Student: A methionine in one of the target's loops lies against both the first and fourth helices of the starting binder. The target is gamma-glutamylaminecyclotransferase from sea turtles (Chelonioidea), possibly just one domain of it.

Target sequence: MARVFVYGTLKKGQPNYQHMLNGTHGTAKFQGRGRTVEKYPLVITGKYNIPFLLNIPGTGHHVTGEIYSVDDQMLQFLDEFEGCPDMYQRTPVRLEVVEWEDKSSAPEERPAVNSIIECFVYSTTTYQPAWINLPYYDNYDSLGNHGLHYVLRESRD

Starting minibinder, 91 residues: RRRRSSGKVTREELQRFNAVMAVLEEDMRRNGLPEISLMDADDPDELYELLEEMVSRVPPEVVERALREQGLSVEEFYDIGVREYEFFASR

The two are predicted to dock like this:
Amino acid sequence: MARVFVYGTLKKGQPNYQHMLNGTHGTAKFQGRGRTVEKYPLVITGKYNIPFLLNIPGTGHHVTGEIYSVDDQMLQFLDEFEGCPDMYQRTPVRLEVVEWEDKSSAPEERPAVNSIIECFVYSTTTYQPAWINLPYYDNYDSLGNHGLHYVLRESRD
Amino acid sequence: RRRRSSGKVTREELQRFNAVMAVLEEDMRRNGLPEISLMDADDPDELYELLEEMVSRVPPEVVERALREQGLSVEEFYDIGVREYEFFASR
Repeated sequence: MARVFVYGTLKKGQPNYQHMLNGTHGTAKFQGRGRTVEKYPLVITGKYNIPFLLNIPGTGHHVTGEIYSVDDQMLQFLDEFEGCPDMYQRTPVRLEVVEWEDKSSAPEERPAVNSIIECFVYSTTTYQPAWINLPYYDNYDSLGNHGLHYVLRESRD
Repeated sequence: RRRRSSGKVTREELQRFNAVMAVLEEDMRRNGLPEISLMDADDPDELYELLEEMVSRVPPEVVERALREQGLSVEEFYDIGVREYEFFASR
């Protein structure tokens, strides 16, 4: 099992969340919420309002998101879904735990709120140069007040 | 409309594409020209047209040098951009 931090369309209530629930991809279990210890640029671009986490630590915001425990099968699906290693890279990220909801572990083995843990995240170093000049966000919501809505893949021609 | 499947863009291709893009965008910025947002394209044909427009706005010798430094023809440059767009449009 590996821990994965998701910040974009894979979050609960976001357009691609169904992939986290689909047992044919493998197993993903929600564990809690966190924010990145380092700042990162989180940008939203294009007609499909796709979020990108730029792997430029030290710039942008502490990005919030969700923590999942995933099996090897789900990890392989996520790598393919994110076009790894070319479009995105899966790398370690340090998170501050904001909330821990997984009760399956003994209480002493659960991360404390405000503790630091390491997860995998999908970020990119192969971003288009102009993206560094886009607005930076600390949270992605496809229905949020940034005025941009993600367009589901099935709705694109 | 059928989604085009022309092969996966590689990290090396993206690095070369982005190096050329950085040169073109800097030249346009230096000359007061507005940025062109490639991800605002509605489809691959419009993306291609936006790339052609960028190339047309930059002096040919600047374009040719940027492409040569990356080992790309202009056709390869356009192809990489379209394949990157198609990946994101298909997600």

Tutor: That methionine is the target's M87. The structures and binding effects we discuss are all computed, so experiments might tell a different story.

Student: With the starting design as the baseline, what does R91→P do at the binder's last residue?

Tutor: Predicted affinity is far lower. R91 rests against the target's F81, forms a salt bridge with E82, and makes backbone hydrogen bonds to Y150 and R156. Proline lacks both the charge and the reach, which may be why no reliable binding arrangement emerges.

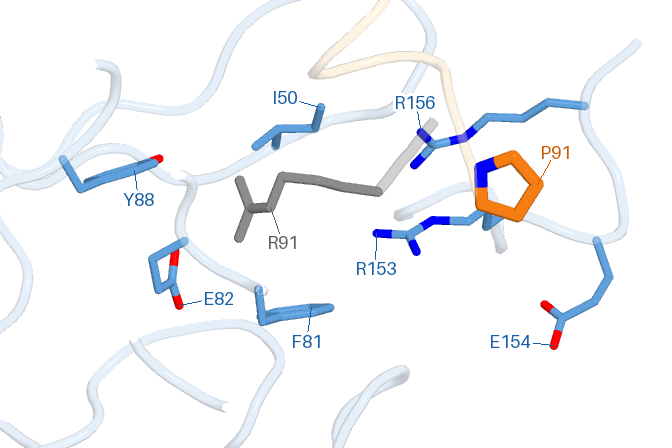
R91→P laid onto the earlier pose near target F81, E82 and R156, with the old side chain gray, the new one orange and target residues blue. Only one of the repeated predictions is pictured each time, with dashes for its possible hydrogen bonds; a bond that most other predictions lack is treated as absent in the text.

Student: What about R91→H together with D43→T?

Tutor: This candidate has lower predicted affinity. Binder position 43 makes no lasting contact either way, while H91 gives up arginine's contacts and only grazes the target's R153. Histidine is shorter and mostly neutral, so it is the likelier cause, though the two changes aren't separated.

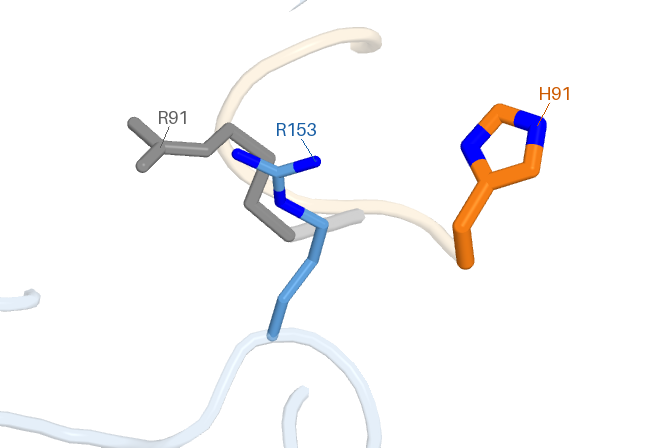
R91→H near target R153, with the old binder laid onto the new pose.

Student: And D40→A, in the binder's middle loop?

Tutor: Predicted affinity ends up much lower. D40 only brushes the target's G46 and K47, yet with alanine the complex has no dependable pose. Such faint contacts don't explain the loss; perhaps aspartate helps shape the loop.

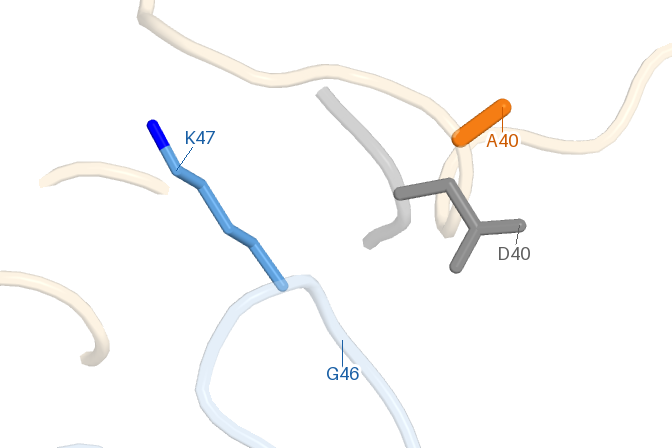
D40→A beside target G46 and K47.

Student: How does a candidate with K8→R, D42→G and E84→Q fare?

Tutor: Its predicted affinity is higher, and it becomes the baseline. K8 hardly reaches the target's C84, whereas R8 lies against G83. Binder position 42 trades a salt bridge with the target's K47 for a backbone hydrogen bond to Y48, possibly helped by glycine's flexibility. Q84 keeps the hydrogen bond to the target's Q128 but leaves M87. No single change can take the credit.

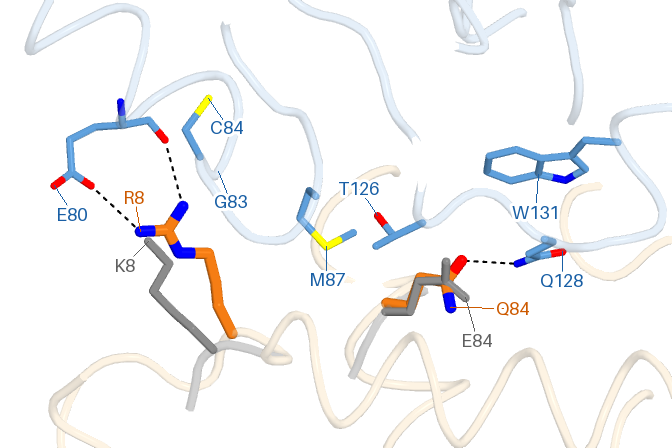
E84→Q and K8→R among target G83, C84, M87 and Q128.

Student: Suppose R8→D and G42→T come next.

Tutor: Far lower predicted affinity results. In the baseline, R8 meets the target's G83 and G42 bonds to Y48; this candidate has no trustworthy pose. Aspartate brings negative charge toward an acidic stretch of the target, and branched threonine restricts the loop's backbone. Either could be responsible.

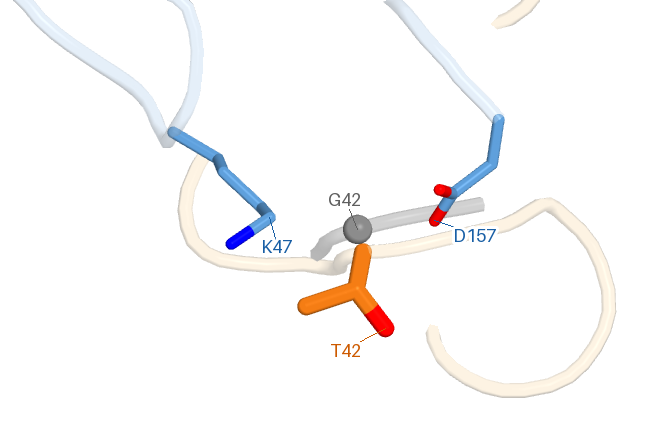
G42→T near target K47 and D157.

Student: What happens with F87→W in the binder's fourth helix?

Tutor: Predicted affinity is lower. W87 keeps phenylalanine's contacts with the target's E82, G83 and M87, and adds Y88. Elsewhere some hydrogen bonds appear, while binder G42 shifts its bond from the target's Y48 to K47. The bigger ring may nudge the binder out of place, so extra contacts need not mean a better fit.

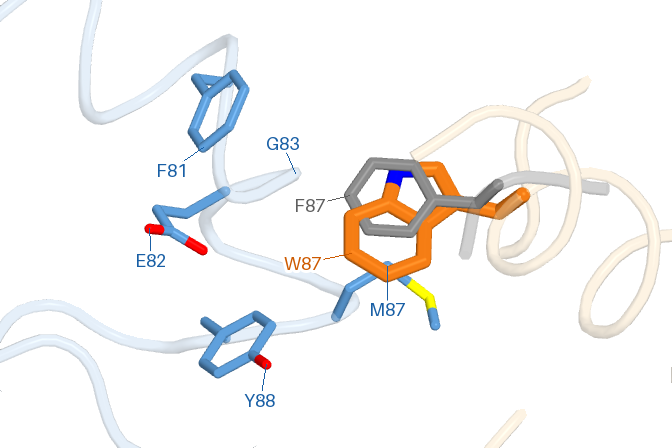
F87→W beside target E82, G83, M87 and Y88.

Student: And R11→Q in the first helix?

Tutor: Here predicted affinity is lower than the baseline's. Both residues lie against the target's D86 and T126, with a backbone hydrogen bond to D86. These contacts don't account for the difference, though glutamine is smaller and lacks a positive charge to complement that aspartate.

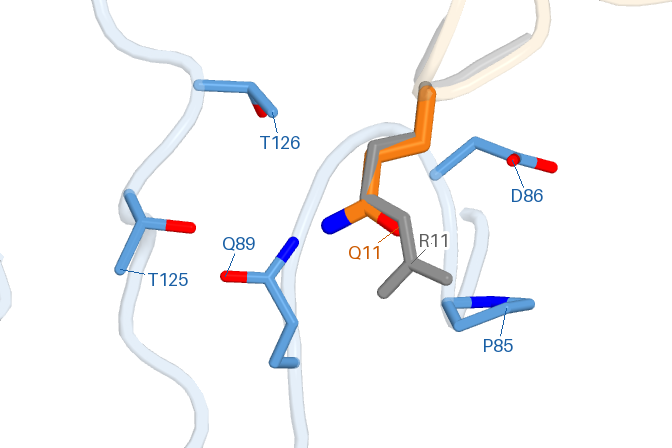
R11→Q near target D86 and T126.

Student: What if R11→H is paired with L38→F?

Tutor: The pair gives much lower predicted affinity. H11 retains the contacts with the target's D86 and T126, but F38 loses leucine's light touch on Q128. The binder's M39 also leaves the target's T45, G42 loses its bond to Y48, and Q84 no longer rests on Q128, although binder A89 gains contact with Y48. That suggests a disturbed middle loop, without showing which change disturbs it.

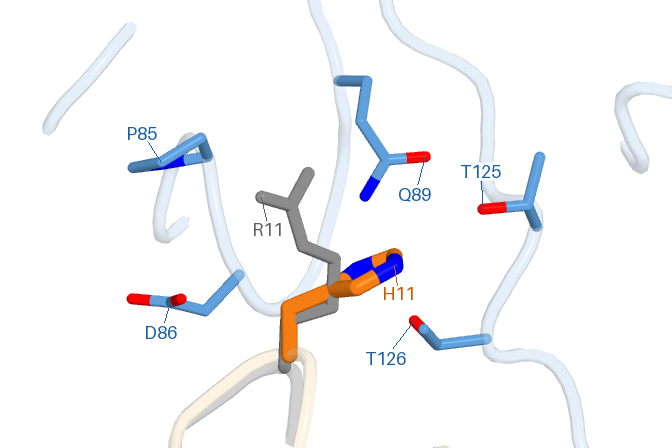
R11→H near target D86 and T126.

Student: What does R91→W give?

Tutor: Predicted affinity comes out far lower, with no convincing pose. The baseline's R91 forms a salt bridge with the target's E82. Tryptophan is large but uncharged, so bulk apparently cannot replace that pairing.

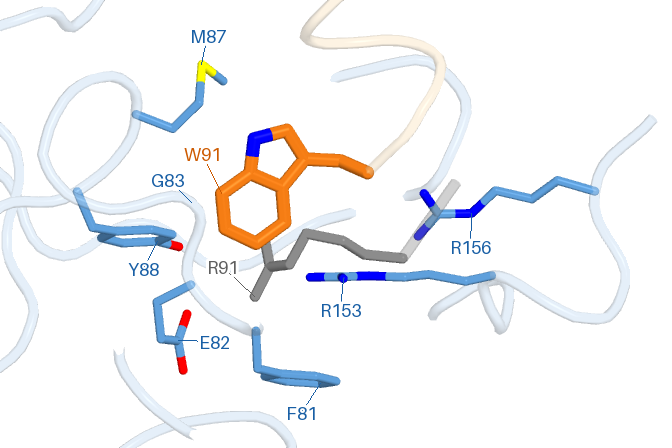
R91→W among target F81, E82, Y88 and R153.

Student: How about V9→P, just before the binder's first helix?

Tutor: Predicted affinity is higher, so this becomes the baseline. V9 only skims the target's D86 and M87, while P9 settles against M87, and binder R8 now reaches it too. Proline restricts the backbone and may hold this loop where its nonpolar ring can meet the methionine.

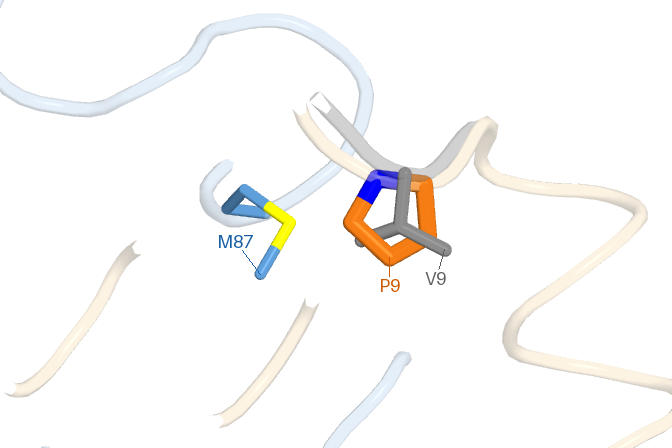
V9→P beside target M87.

Student: Then P9→V together with E25→K?

Tutor: This one is far lower in predicted affinity, and its placement is uncertain. It removes the proline that meets the target's M87 and reverses a binder charge at the edge of the target's P129 and A130. Earlier designs have a defined pose with valine, so lysine probably adds to the damage.

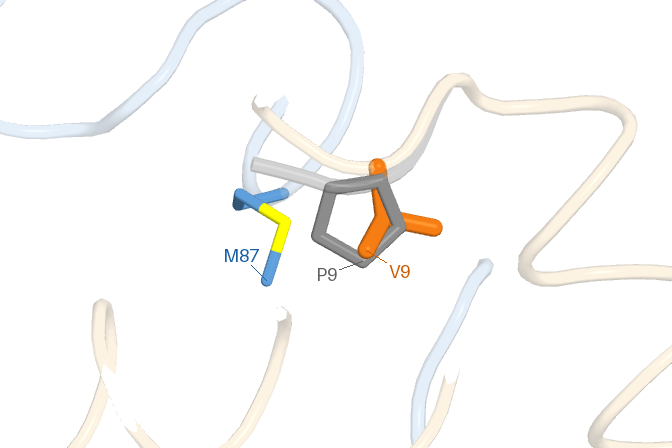
P9→V laid onto the earlier pose beside target M87.

Student: What comes of R11→W with E35→Q?

Tutor: Predicted affinity is far higher, and both changes enter the baseline. W11 keeps the backbone hydrogen bond and side-chain contact with the target's D86, exchanging arginine's contacts with Q89 and T125 for one with T126. Binder position 35 just brushes the target's A130 either way. Binder M21 and E25 now engage the target's Q128 as binder Q84 lets go, and binder F88 leaves W131. The broad ring may seat the helix better, but removing the charge at 35 could also matter.

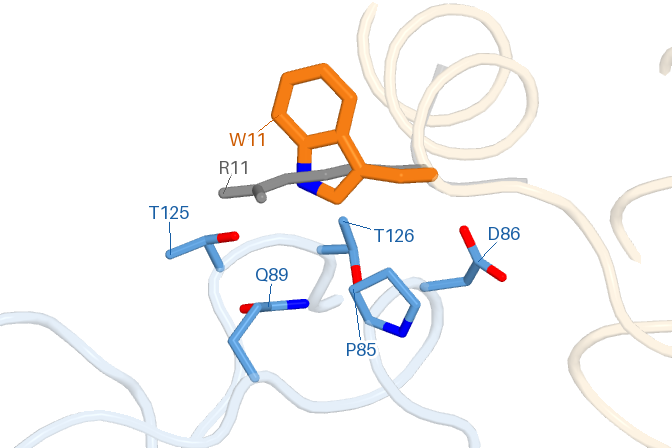
R11→W among target D86, Q89, T125 and T126.

Student: And L14→N combined with R91→K?

Tutor: Against the baseline, predicted affinity is lower. K91 keeps the salt bridge to the target's E82 and even adds hydrogen bonds. N14 bonds to the target's D86 backbone but loses leucine's contact with M87. Binder W11 also leaves T126, and binder S37 loses its bonds to T45 and W131. A polar group in a greasy spot may be the cost, but lysine isn't cleared.

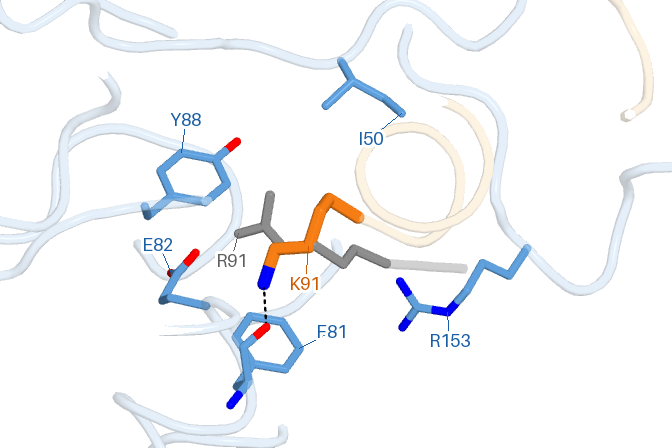
R91→K near target F81, E82 and R153.

Student: What about P9→T, F88→M and R91→E together?

Tutor: Much lower predicted affinity, with no credible pose. The changes remove the proline against the target's M87, replace the ring nestled among its F52, M87 and Y88, and put a negative charge opposite its E82. Each could plausibly hurt, and their shares are unknown.

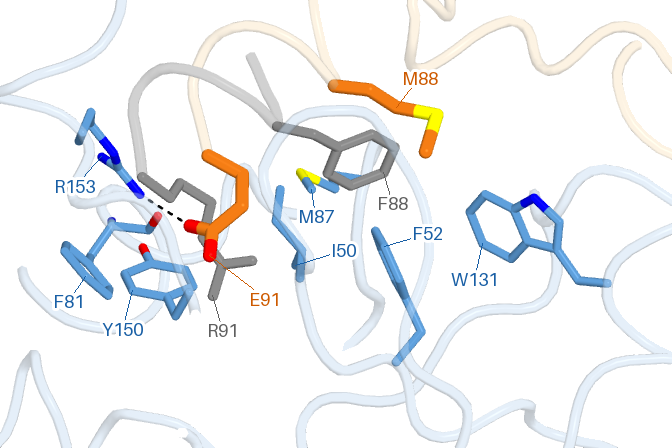
R91→E and F88→M among target F52, F81, M87 and Y150.

Student: And S37→D with A89→V?

Tutor: Predicted affinity is essentially unchanged, and the baseline stays. Like serine, D37 hydrogen-bonds to the target's T45 and W131. Binder V89 still touches Y48, though alanine's backbone bond to R156 is gone. Both positions seem to allow some variation.

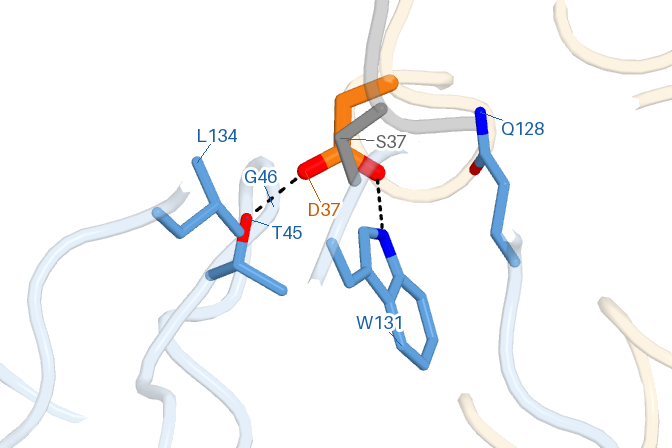
S37→D near target T45 and W131.

Student: Which design is best overall?

Tutor: The one carrying K8→R, V9→P, R11→W, E35→Q, D42→G and E84→Q. Its predicted affinity is far higher than the starting design's, and its interface is modelled with confidence.

Final sequence: RRRRSSGRPTWEELQRFNAVMAVLEEDMRRNGLPQISLMDAGDPDELYELLEEMVSRVPPEVVERALREQGLSVEEFYDIGVRQYEFFASR

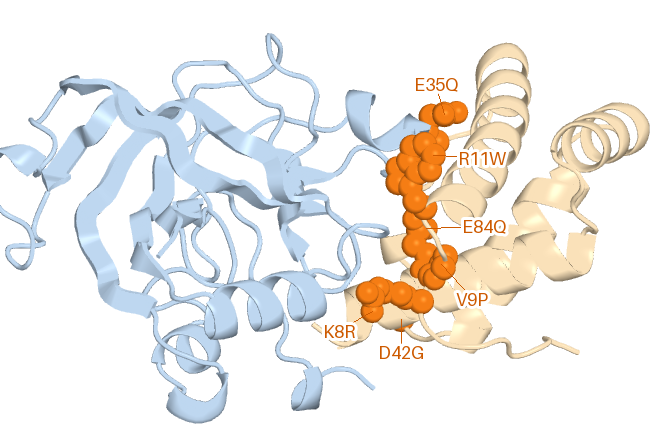
The final complex, with the target pale blue, the binder pale orange and side chains that differ from the start as orange spheres.

Student: So what does this target want from a binder?

Tutor: The predictions favor nonpolar cover around the target's M87, supplied by binder P9, L14, F87 and F88. They favor arginine at both flanks of that patch: binder R8 ends up paired with the target's E80, and R91 with E82. Tryptophan at binder position 11, seen only alongside Q35, suits the surface at D86 and T126.

The target's stretch from T126 to A130 takes hydrogen bonds from binder N18 and E25, with M21 and A22 against P129. The binder's middle loop meets T45, K47, Y48 and W131, and fares best with D40, G42 and a small hydrogen-bonding residue at 37.

On the binder, the predictions argue against losing the positive charge at 91, enlarging F87 to tryptophan, putting glutamine at 11 or trimming D40 to alanine. Acid at 8, histidine at 11, asparagine at 14, lysine at 25, phenylalanine at 38, threonine at 42 and methionine at 88 are also suspect, though each appears only in combination with other changes.